The binder covers a mostly helical face of bacteriohemerythrin from Gammaproteobacteria, along with neighbouring loops. This surface mixes hydrophobic side chains with histidines and charged groups.

Target sequence: MSLMQWADDRYGTSVDLCDNQHKELFDRVNALNDAVINRDRSDIGNRLDNLVDFVLKHFETEERLMEERGYSGLDHHRQEHDLLVRTCTEIQDKFHAGEMDVEEATMTYIKNWLDHHIPVIDKLYGPTLSN

Starting binder sequence: SKYLKIQEGAFADFLALLIEQEYRRNRGGDSEEEKKLLEYYAEKFKELMEELEELEEDEDDEEDRAYREYVRYQIANNYAMVEQMLRKQ

Modelled complex:
């Protein structure tokens, strides 16, 4: 059973572009988790890089939509994104430096973040960003 | 946001735990060292939760309530993960 399992009633934001990108995010988290289960450090590194790159792209898309539509919570949402980006890039940097591994606890931490950020924080922008 | 500092602390402390666990395991650290490390971070997360609960809620601001609840879940999940690790010791 995959680490992240999409459910429209739980994670749907009413914004198709964001929902589709959240599904792609889940796919990348699940791919990273598969590499962690297999203990393939080279594959973990590749999939971690792919995840971080997609996170950056996704956050830029969300923030652009929030700005274009005048979402009043944009500044707070950017602060959340900036914190996660700093955290993710620190994990990435330490992993490649050999100072940290990505293991089950790391993946559970990422899952817990997404399981609360998307349904609690991202859903707030739905009324403003949806037609 | 008035919750951002606590949230940043929760992220930083959990990442520090993961890094320190790896460092000690690579040096041949034993289970007693691991237990003490986990107990230290369990206490840190309890302190962050107490700090969060002392902050004044903005009853009229849906965003404030959502961000407070999000940070509460983050700290609670961090604590639960540490407790699970302790049970495996």
């Amino acid at each position: 059973m995959s680490l992240m399992q999409w459910a429209d009633d739980r994670y749907g934001t009413s914004v198709d572009l964001c929902d589709n990108q959240h599904k792609e995010l889940f796919d990348r988290v699940n791919a990273l988790n598969d590499a962690v289960i297999n203990r393939d450090r080279s594959d973990i590194g590749n999939r971690l890089d792919n995840l971080v790159d997609f996170v950056l792209k996704h956050f830029e898309t969300e923030e652009r939509l929030m700005e274009e539509r005048g979402y009043s919570g944009l500044d707070h949402h950017r602060q959340e994104h900036d914190l996660l980006v700093r955290t993710c890039t620190e994990i990435q940097d330490k992993f490649h430096a050999g100072e940290m591994d990505v293991e089950e606890a790391t993946m559970t931490y990422i899952k817990n973040w997404l399981d609360h950020h998307i349904p609690v924080i991202d859903k707030l922008y739905g009324p403003t960003l949806s037609n | 946001s008035k919750y951002l500092k606590i949230q940043e602390g929760a992220f930083a402390d959990f990442l520090a735990l993961l890094i320190e666990q790896e460092y000690r395991r690579n040096r041949g650290g034993d289970s007693e060292e691991e237990k003490k490390l986990l107990e230290y971070y369990a206490e840190k997360f309890k302190e962050l939760m107490e700090e969060l609960e002392e902050l004044e809620e903005d009853e009229d601001d849906e965003e404030d309530r959502a961000y407070r609840e999000y940070v509460r879940y983050q700290i609670a999940n961090n604590y639960a993960m540490v407790e699970q690790m302790l049970r495996k010791q």

The binder is an 89-residue minibinder that meets the target through its first and third helices. All structures and outcomes here are computed rather than measured, so real binding may differ. Each round mutates the running best and is compared with it.

## Round 1: Glu22Lys

Q: Is Glu22Lys likely to make the binder stickier toward the target?

A: Yes, it is predicted to be far stickier, and it becomes the running best. In the first helix, Glu22 sits near the target's Asp101 and Glu103, which share its negative charge. Lysine instead forms a salt bridge with Asp101 and lies along the target loop from Gly98 to Asp101. Turning repulsion into attraction probably explains the gain.

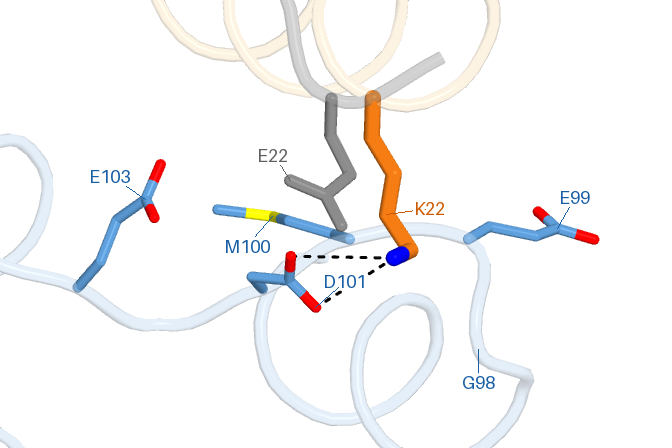
Glu22Lys beside target Gly98 to Asp101 and Glu103, with the old side chain gray, the new one orange and target residues blue. Throughout, dashed lines are the polar contacts of just the one model drawn; the text follows the consensus of the predictions, so the two can differ.

## Round 2: Leu18Thr

Q: Is Leu18Thr predicted to be affinity-enhancing, affinity-reducing or affinity-neutral?

A: Strongly affinity-reducing in the prediction, so Leu18 stays. Both side chains reach target Met100 from the first helix, but the binder's neighbouring Ile19 loses its contact with that methionine. Smaller, more polar threonine probably covers this hydrophobic spot poorly and suits a helix less well.

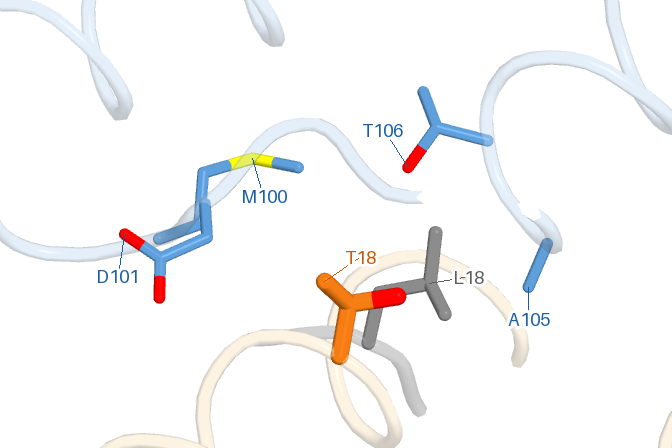
Leu18Thr near target Met100, Asp101, Ala105 and Thr106.

## Round 3: Tyr70Glu and Asn78Ala

Q: What is the expected binding consequence of Tyr70Glu with Asn78Ala?

A: Enhanced binding is expected, and both third-helix mutations carry forward. Tyr70 hydrogen-bonds to target Trp113 and rests against His116, His117 and Ile121. Glutamate gives up Trp113 but hydrogen-bonds to both histidines, which may outweigh its closeness to the target's negative Glu80. Binder position 78 only grazes target Tyr109 either way. Neither mutation is tested alone, so the credit cannot be assigned.

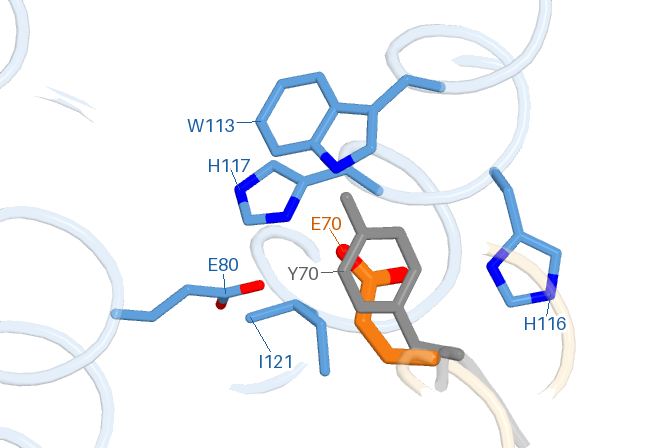
Tyr70Glu among target Glu80, Trp113, His116, His117 and Ile121.

## Round 4: Tyr67Trp

Q: Is Tyr67Trp tolerated without loss of predicted affinity?

A: Yes, with predicted affinity about unchanged, so the running best stands. In the third helix, tryptophan keeps tyrosine's contacts with target His76 and Ile121. It trades a hydrogen bond to the backbone of target His77 for packing against His77 and Glu80, apparently an even exchange.

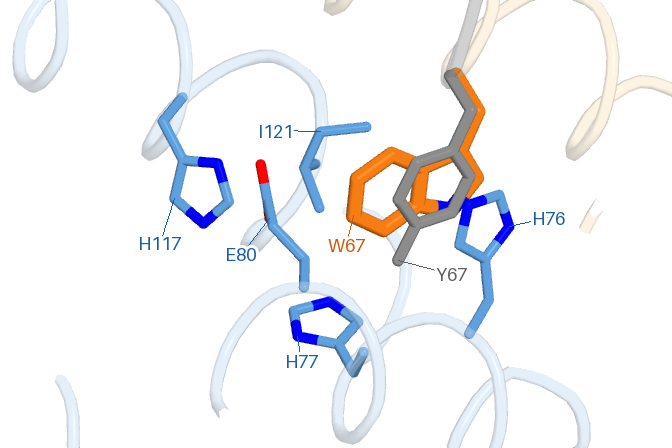
Tyr67Trp beside target His76, His77, Glu80 and Ile121.

## Round 5: Asn26Phe and Glu69Asp

Q: Are Asn26Phe and Glu69Asp likely to make the binder stickier?

A: No, it is predicted to be less sticky, and neither is kept. Asn26, in the first helix, hydrogen-bonds to the backbone of target Gly98. Phenylalanine's side chain cannot do this and finds no lasting partner. Binder position 69 only brushes target His116 before and after, so the lost bond is the likelier cause, though unproven.

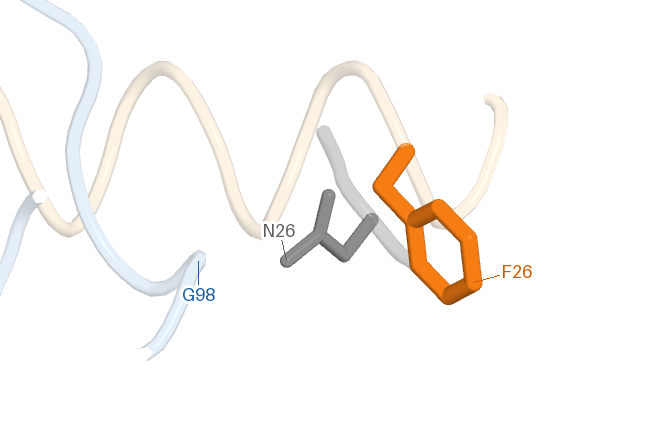
Asn26Phe near target Gly98.

## Round 6: Phe14Glu and Ala78Val

Q: Do Phe14Glu and Ala78Val enhance, reduce or preserve modelled affinity?

A: They reduce modelled affinity sharply and are discarded. In the running best, Phe14 leans on target Tyr109 and Ala78 just reaches it. The variant cannot be placed reliably on the target, so its contacts are unknown. A charge replacing an aromatic ring could be costly, as could crowding by valine.

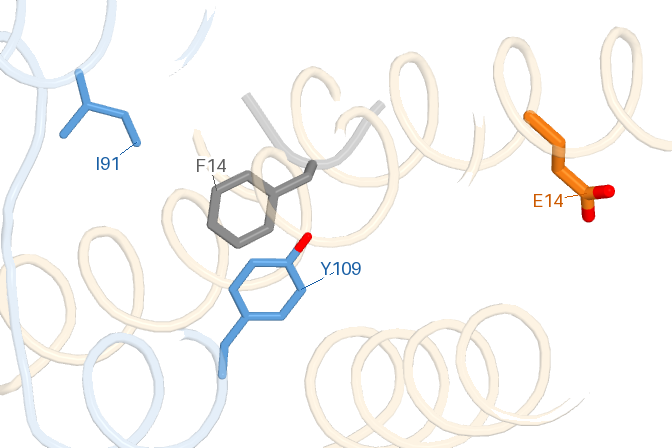
Phe14Glu, laid onto the earlier design's pose, near target Ile91 and Tyr109.

## Round 7: Glu63Ile and Tyr67Trp

Q: How would you summarise the predicted effect of Glu63Ile with Tyr67Trp?

A: Enhanced binding is predicted, and this variant becomes the running best. In the third helix, Ile63 gives up glutamate's hydrogen bond to target His76 but stays against it, while Trp67 repeats its contacts from round 4. Since Tyr67Trp alone makes little difference, the gain points to isoleucine, by itself or together with tryptophan. The pair may offer His76 a better nonpolar surface.

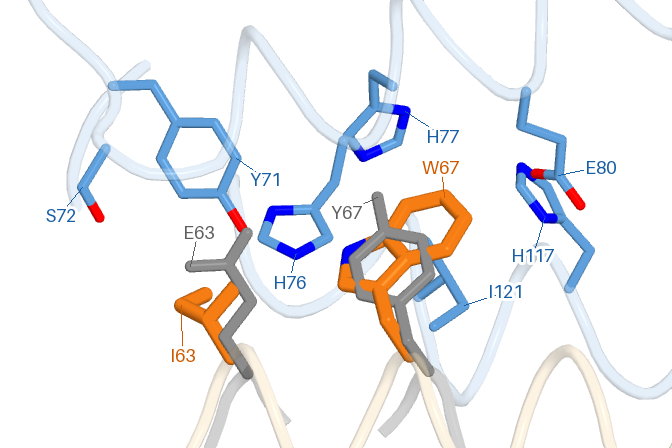
Glu63Ile and Tyr67Trp near target Tyr71, His76, His77, Glu80 and Ile121.

## Round 8: Gln74Asn

Q: Can the binder take Gln74Asn without losing computed affinity?

A: Yes, computed affinity holds about level, and Gln74 stays. Glutamine in the third helix hardly reaches target Tyr109, whereas asparagine hydrogen-bonds to it. Elsewhere, binder Ser1 loses its backbone hydrogen bond to target Gln79. A new hydrogen bond need not help, since polar groups must give up water to form it.

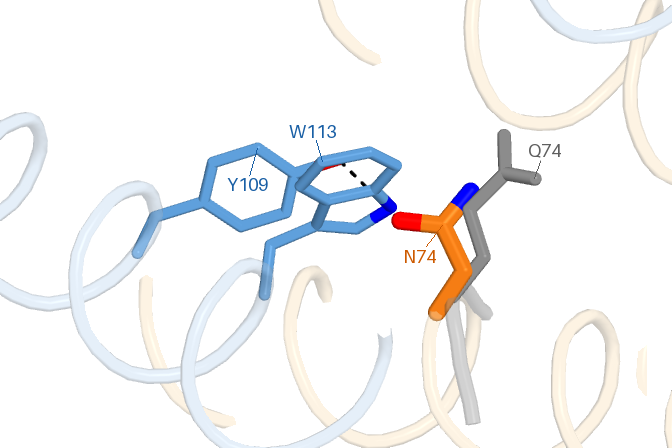
Gln74Asn beside target Tyr109 and Trp113.

## Round 9: Glu62Lys

Q: Is Glu62Lys likely to make the binder stickier?

A: No, predicted stickiness is about unchanged, and the mutation is left out. Both side chains merely skim target Leu124 from the third helix. Unlike position 22, this site has no charged target partner, which may be why reversing its charge matters little.

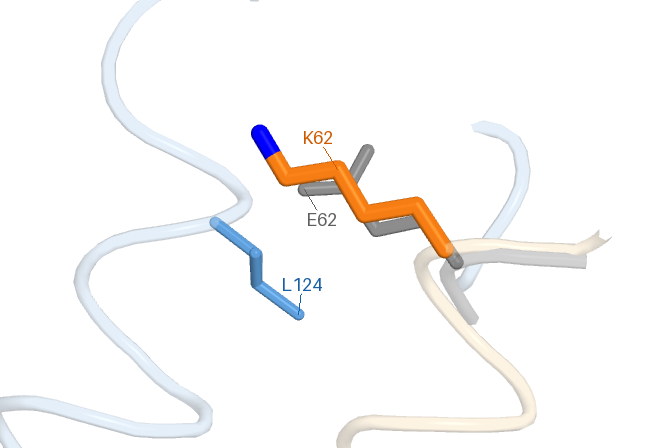
Glu62Lys near target Leu124.

## Round 10: Ala66Met

Q: Would you expect Ala66Met to be affinity-enhancing, affinity-reducing or affinity-neutral?

A: It is modelled as roughly affinity-neutral, so Ala66 remains. Methionine turns alanine's faint contacts with target Ile121 and Leu124 into firmer packing. Further along the third helix, Asn77 stops packing against target Asn112, possibly offsetting any benefit.

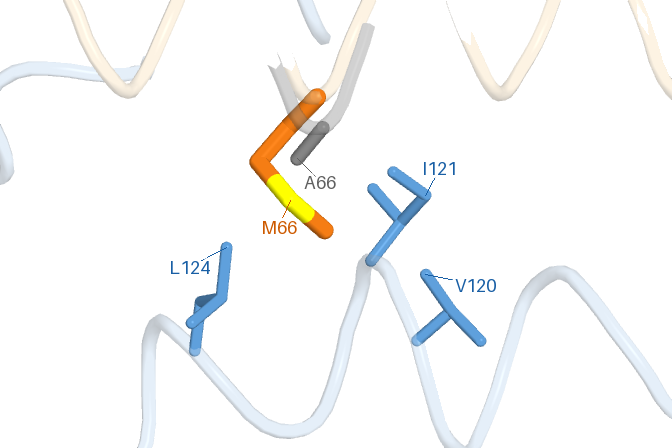
Ala66Met beside target Val120, Ile121 and Leu124.

## Round 11: Phe11Lys

Q: What binding consequence is predicted for Phe11Lys?

A: Reduced binding is predicted, and Phe11 is retained. Its ring extends from the first helix onto target Leu83, Leu84 and Thr87. Lysine still reaches the leucines but loses Thr87, and binder Leu4 and Gln7 lose contact with Leu83. This largely hydrophobic patch probably suits a ring better than a flexible, charged chain.

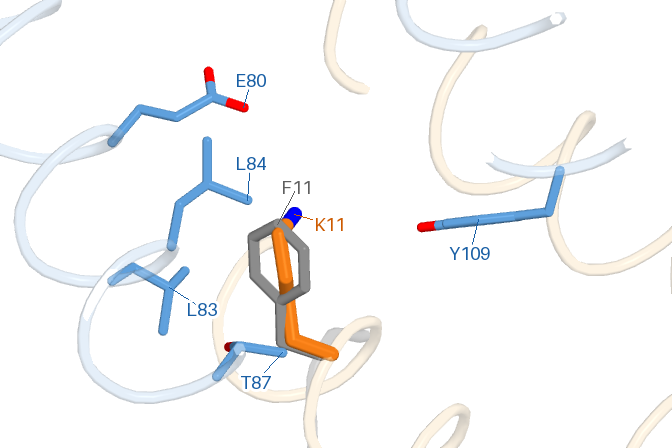
Phe11Lys near target Leu83, Leu84 and Thr87.

## Round 12: Asn77Met

Q: Is Asn77Met tolerated without loss of predicted affinity?

A: Yes, predicted affinity is much the same, and the running best stands. Asn77 hydrogen-bonds to target Asn112 and the backbone of Tyr109. Methionine loses those bonds but lies against both residues and adds target Trp113, so packing seems to compensate.

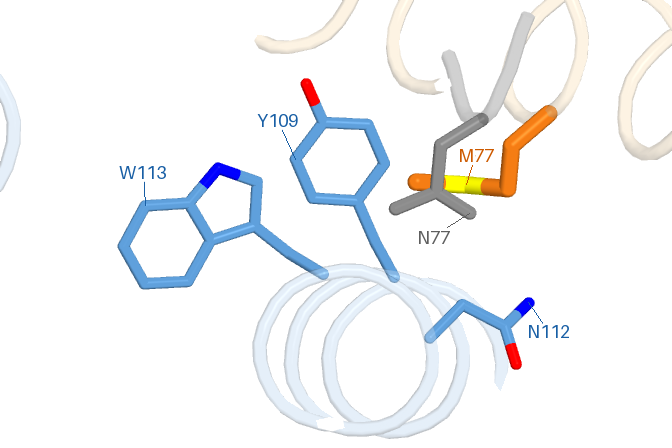
Asn77Met beside target Tyr109, Asn112 and Trp113.

## Round 13: Gln21Phe and Arg25Gln

Q: Is the binder likely to be stickier with Gln21Phe and Arg25Gln?

A: No, it is expected to be about as sticky, and neither first-helix mutation is adopted. Phe21 loses glutamine's marginal contact with target Glu103, and Gln25 loses arginine's salt bridges to target Asp101 and Glu103. The contacts do not explain why this costs so little.

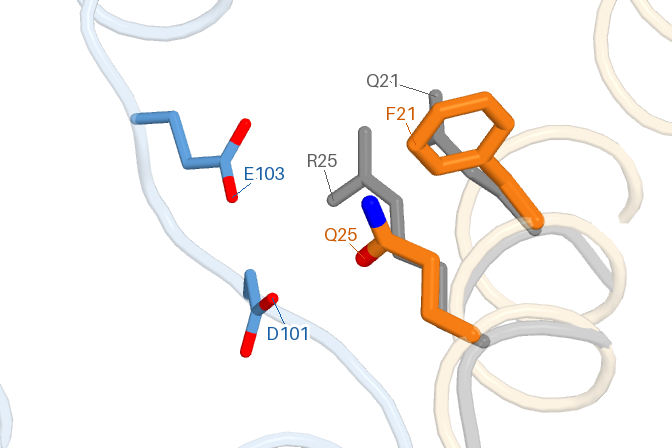
Gln21Phe and Arg25Gln near target Asp101 and Glu103.

## Round 14: Gln7Lys and Lys22Asn

Q: In predicted affinity, is Gln7Lys with Lys22Asn enhancing, reducing or neutral?

A: The pair is predicted to be affinity-reducing and is dropped. In the first helix, Lys7 replaces a hydrogen bond to target Glu80 with a salt bridge. Asn22 hydrogen-bonds to the target backbone at Gly98 and Glu99 but loses lysine's salt bridge with Asp101. Round 1 makes that loss a plausible cause, though Gln7Lys may contribute.

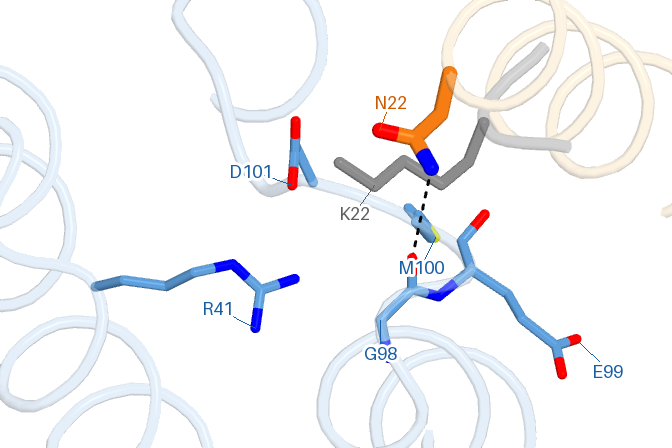
Lys22Asn near target Arg41 and Gly98 to Asp101.

## Round 15: Leu4Pro and Ala66Ser

Q: What are Leu4Pro and Ala66Ser expected to do to binding?

A: Reduced binding is expected, so both are set aside. Leu4 rests on target Gln79 and Leu83, whereas proline scarcely reaches Gln79, and binder Ser1 loses its hydrogen bond there. Ser66, like alanine, makes only faint contacts. Proline may distort the start of the first helix, although its effect is not isolated.

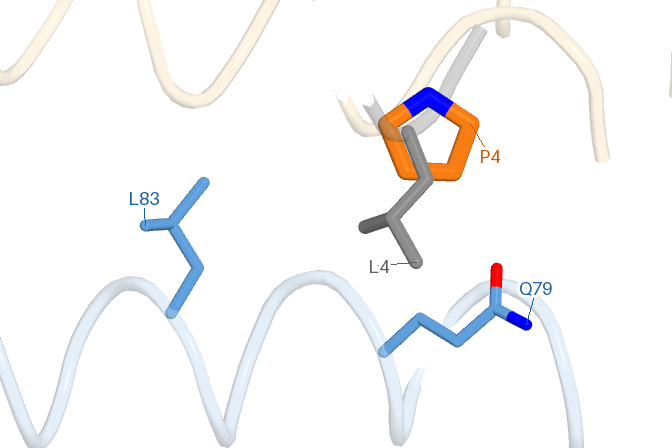
Leu4Pro beside target Gln79 and Leu83.

## Round 16: Leu4Phe and Glu69Ser

Q: Are Leu4Phe and Glu69Ser tolerated without loss of modelled affinity?

A: Yes, modelled affinity is about unchanged, and the running best stays. Phe4 keeps leucine's contacts with target Gln79 and Leu83, suggesting that either hydrophobic side chain serves. Ser69 turns a glancing contact with target His116 into a hydrogen bond, with no clear net benefit.

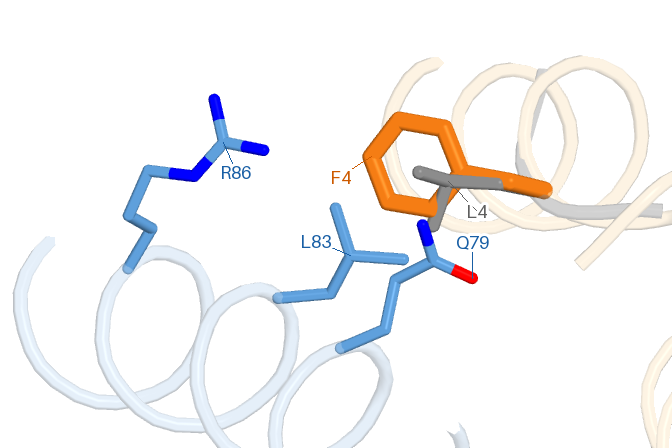
Leu4Phe beside target Gln79, Leu83 and Arg86.

## The resulting design

The overall best comes from round 7 and carries Glu22Lys, Glu63Ile, Tyr67Trp, Tyr70Glu and Asn78Ala. It is predicted to bind far better than the start, with a confidently modelled interface.

Final sequence: SKYLKIQEGAFADFLALLIEQKYRRNRGGDSEEEKKLLEYYAEKFKELMEELEELEEDEDDEIDRAWREEVRYQIANAYAMVEQMLRKQ

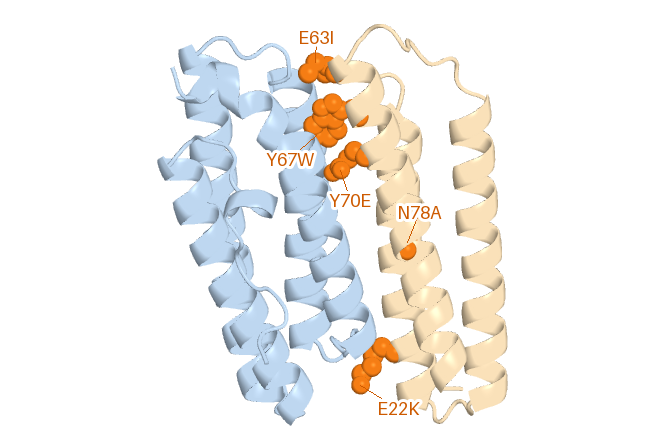
The whole final complex, with the target pale blue, the binder pale orange and side chains that differ from the start as orange spheres.

## What this target wants

Along the binder's first helix, the predictions favor hydrophobic side chains: Phe11 against target Leu83 and Leu84, Leu18 against Met100, and probably Phe14 against Tyr109, with leucine or phenylalanine at binder position 4. They also favor a positive charge at position 22, facing target Asp101, and probably a hydrogen-bond donor at 26 for target Gly98.

On the third helix, they favor Ile63 with Trp67 around target His76, and Glu70 bonding to target His116 and His117, accompanied by binder Ala78. Extra packing at binder positions 66 and 77, or new hydrogen bonds at 69 and 74, bring no clear predicted gain.

The predictions argue against glutamate at binder position 22, threonine at 18 and lysine at 11. Paired mutations also cast doubt on glutamate at 14, asparagine at 22, phenylalanine at 26 and proline at 4.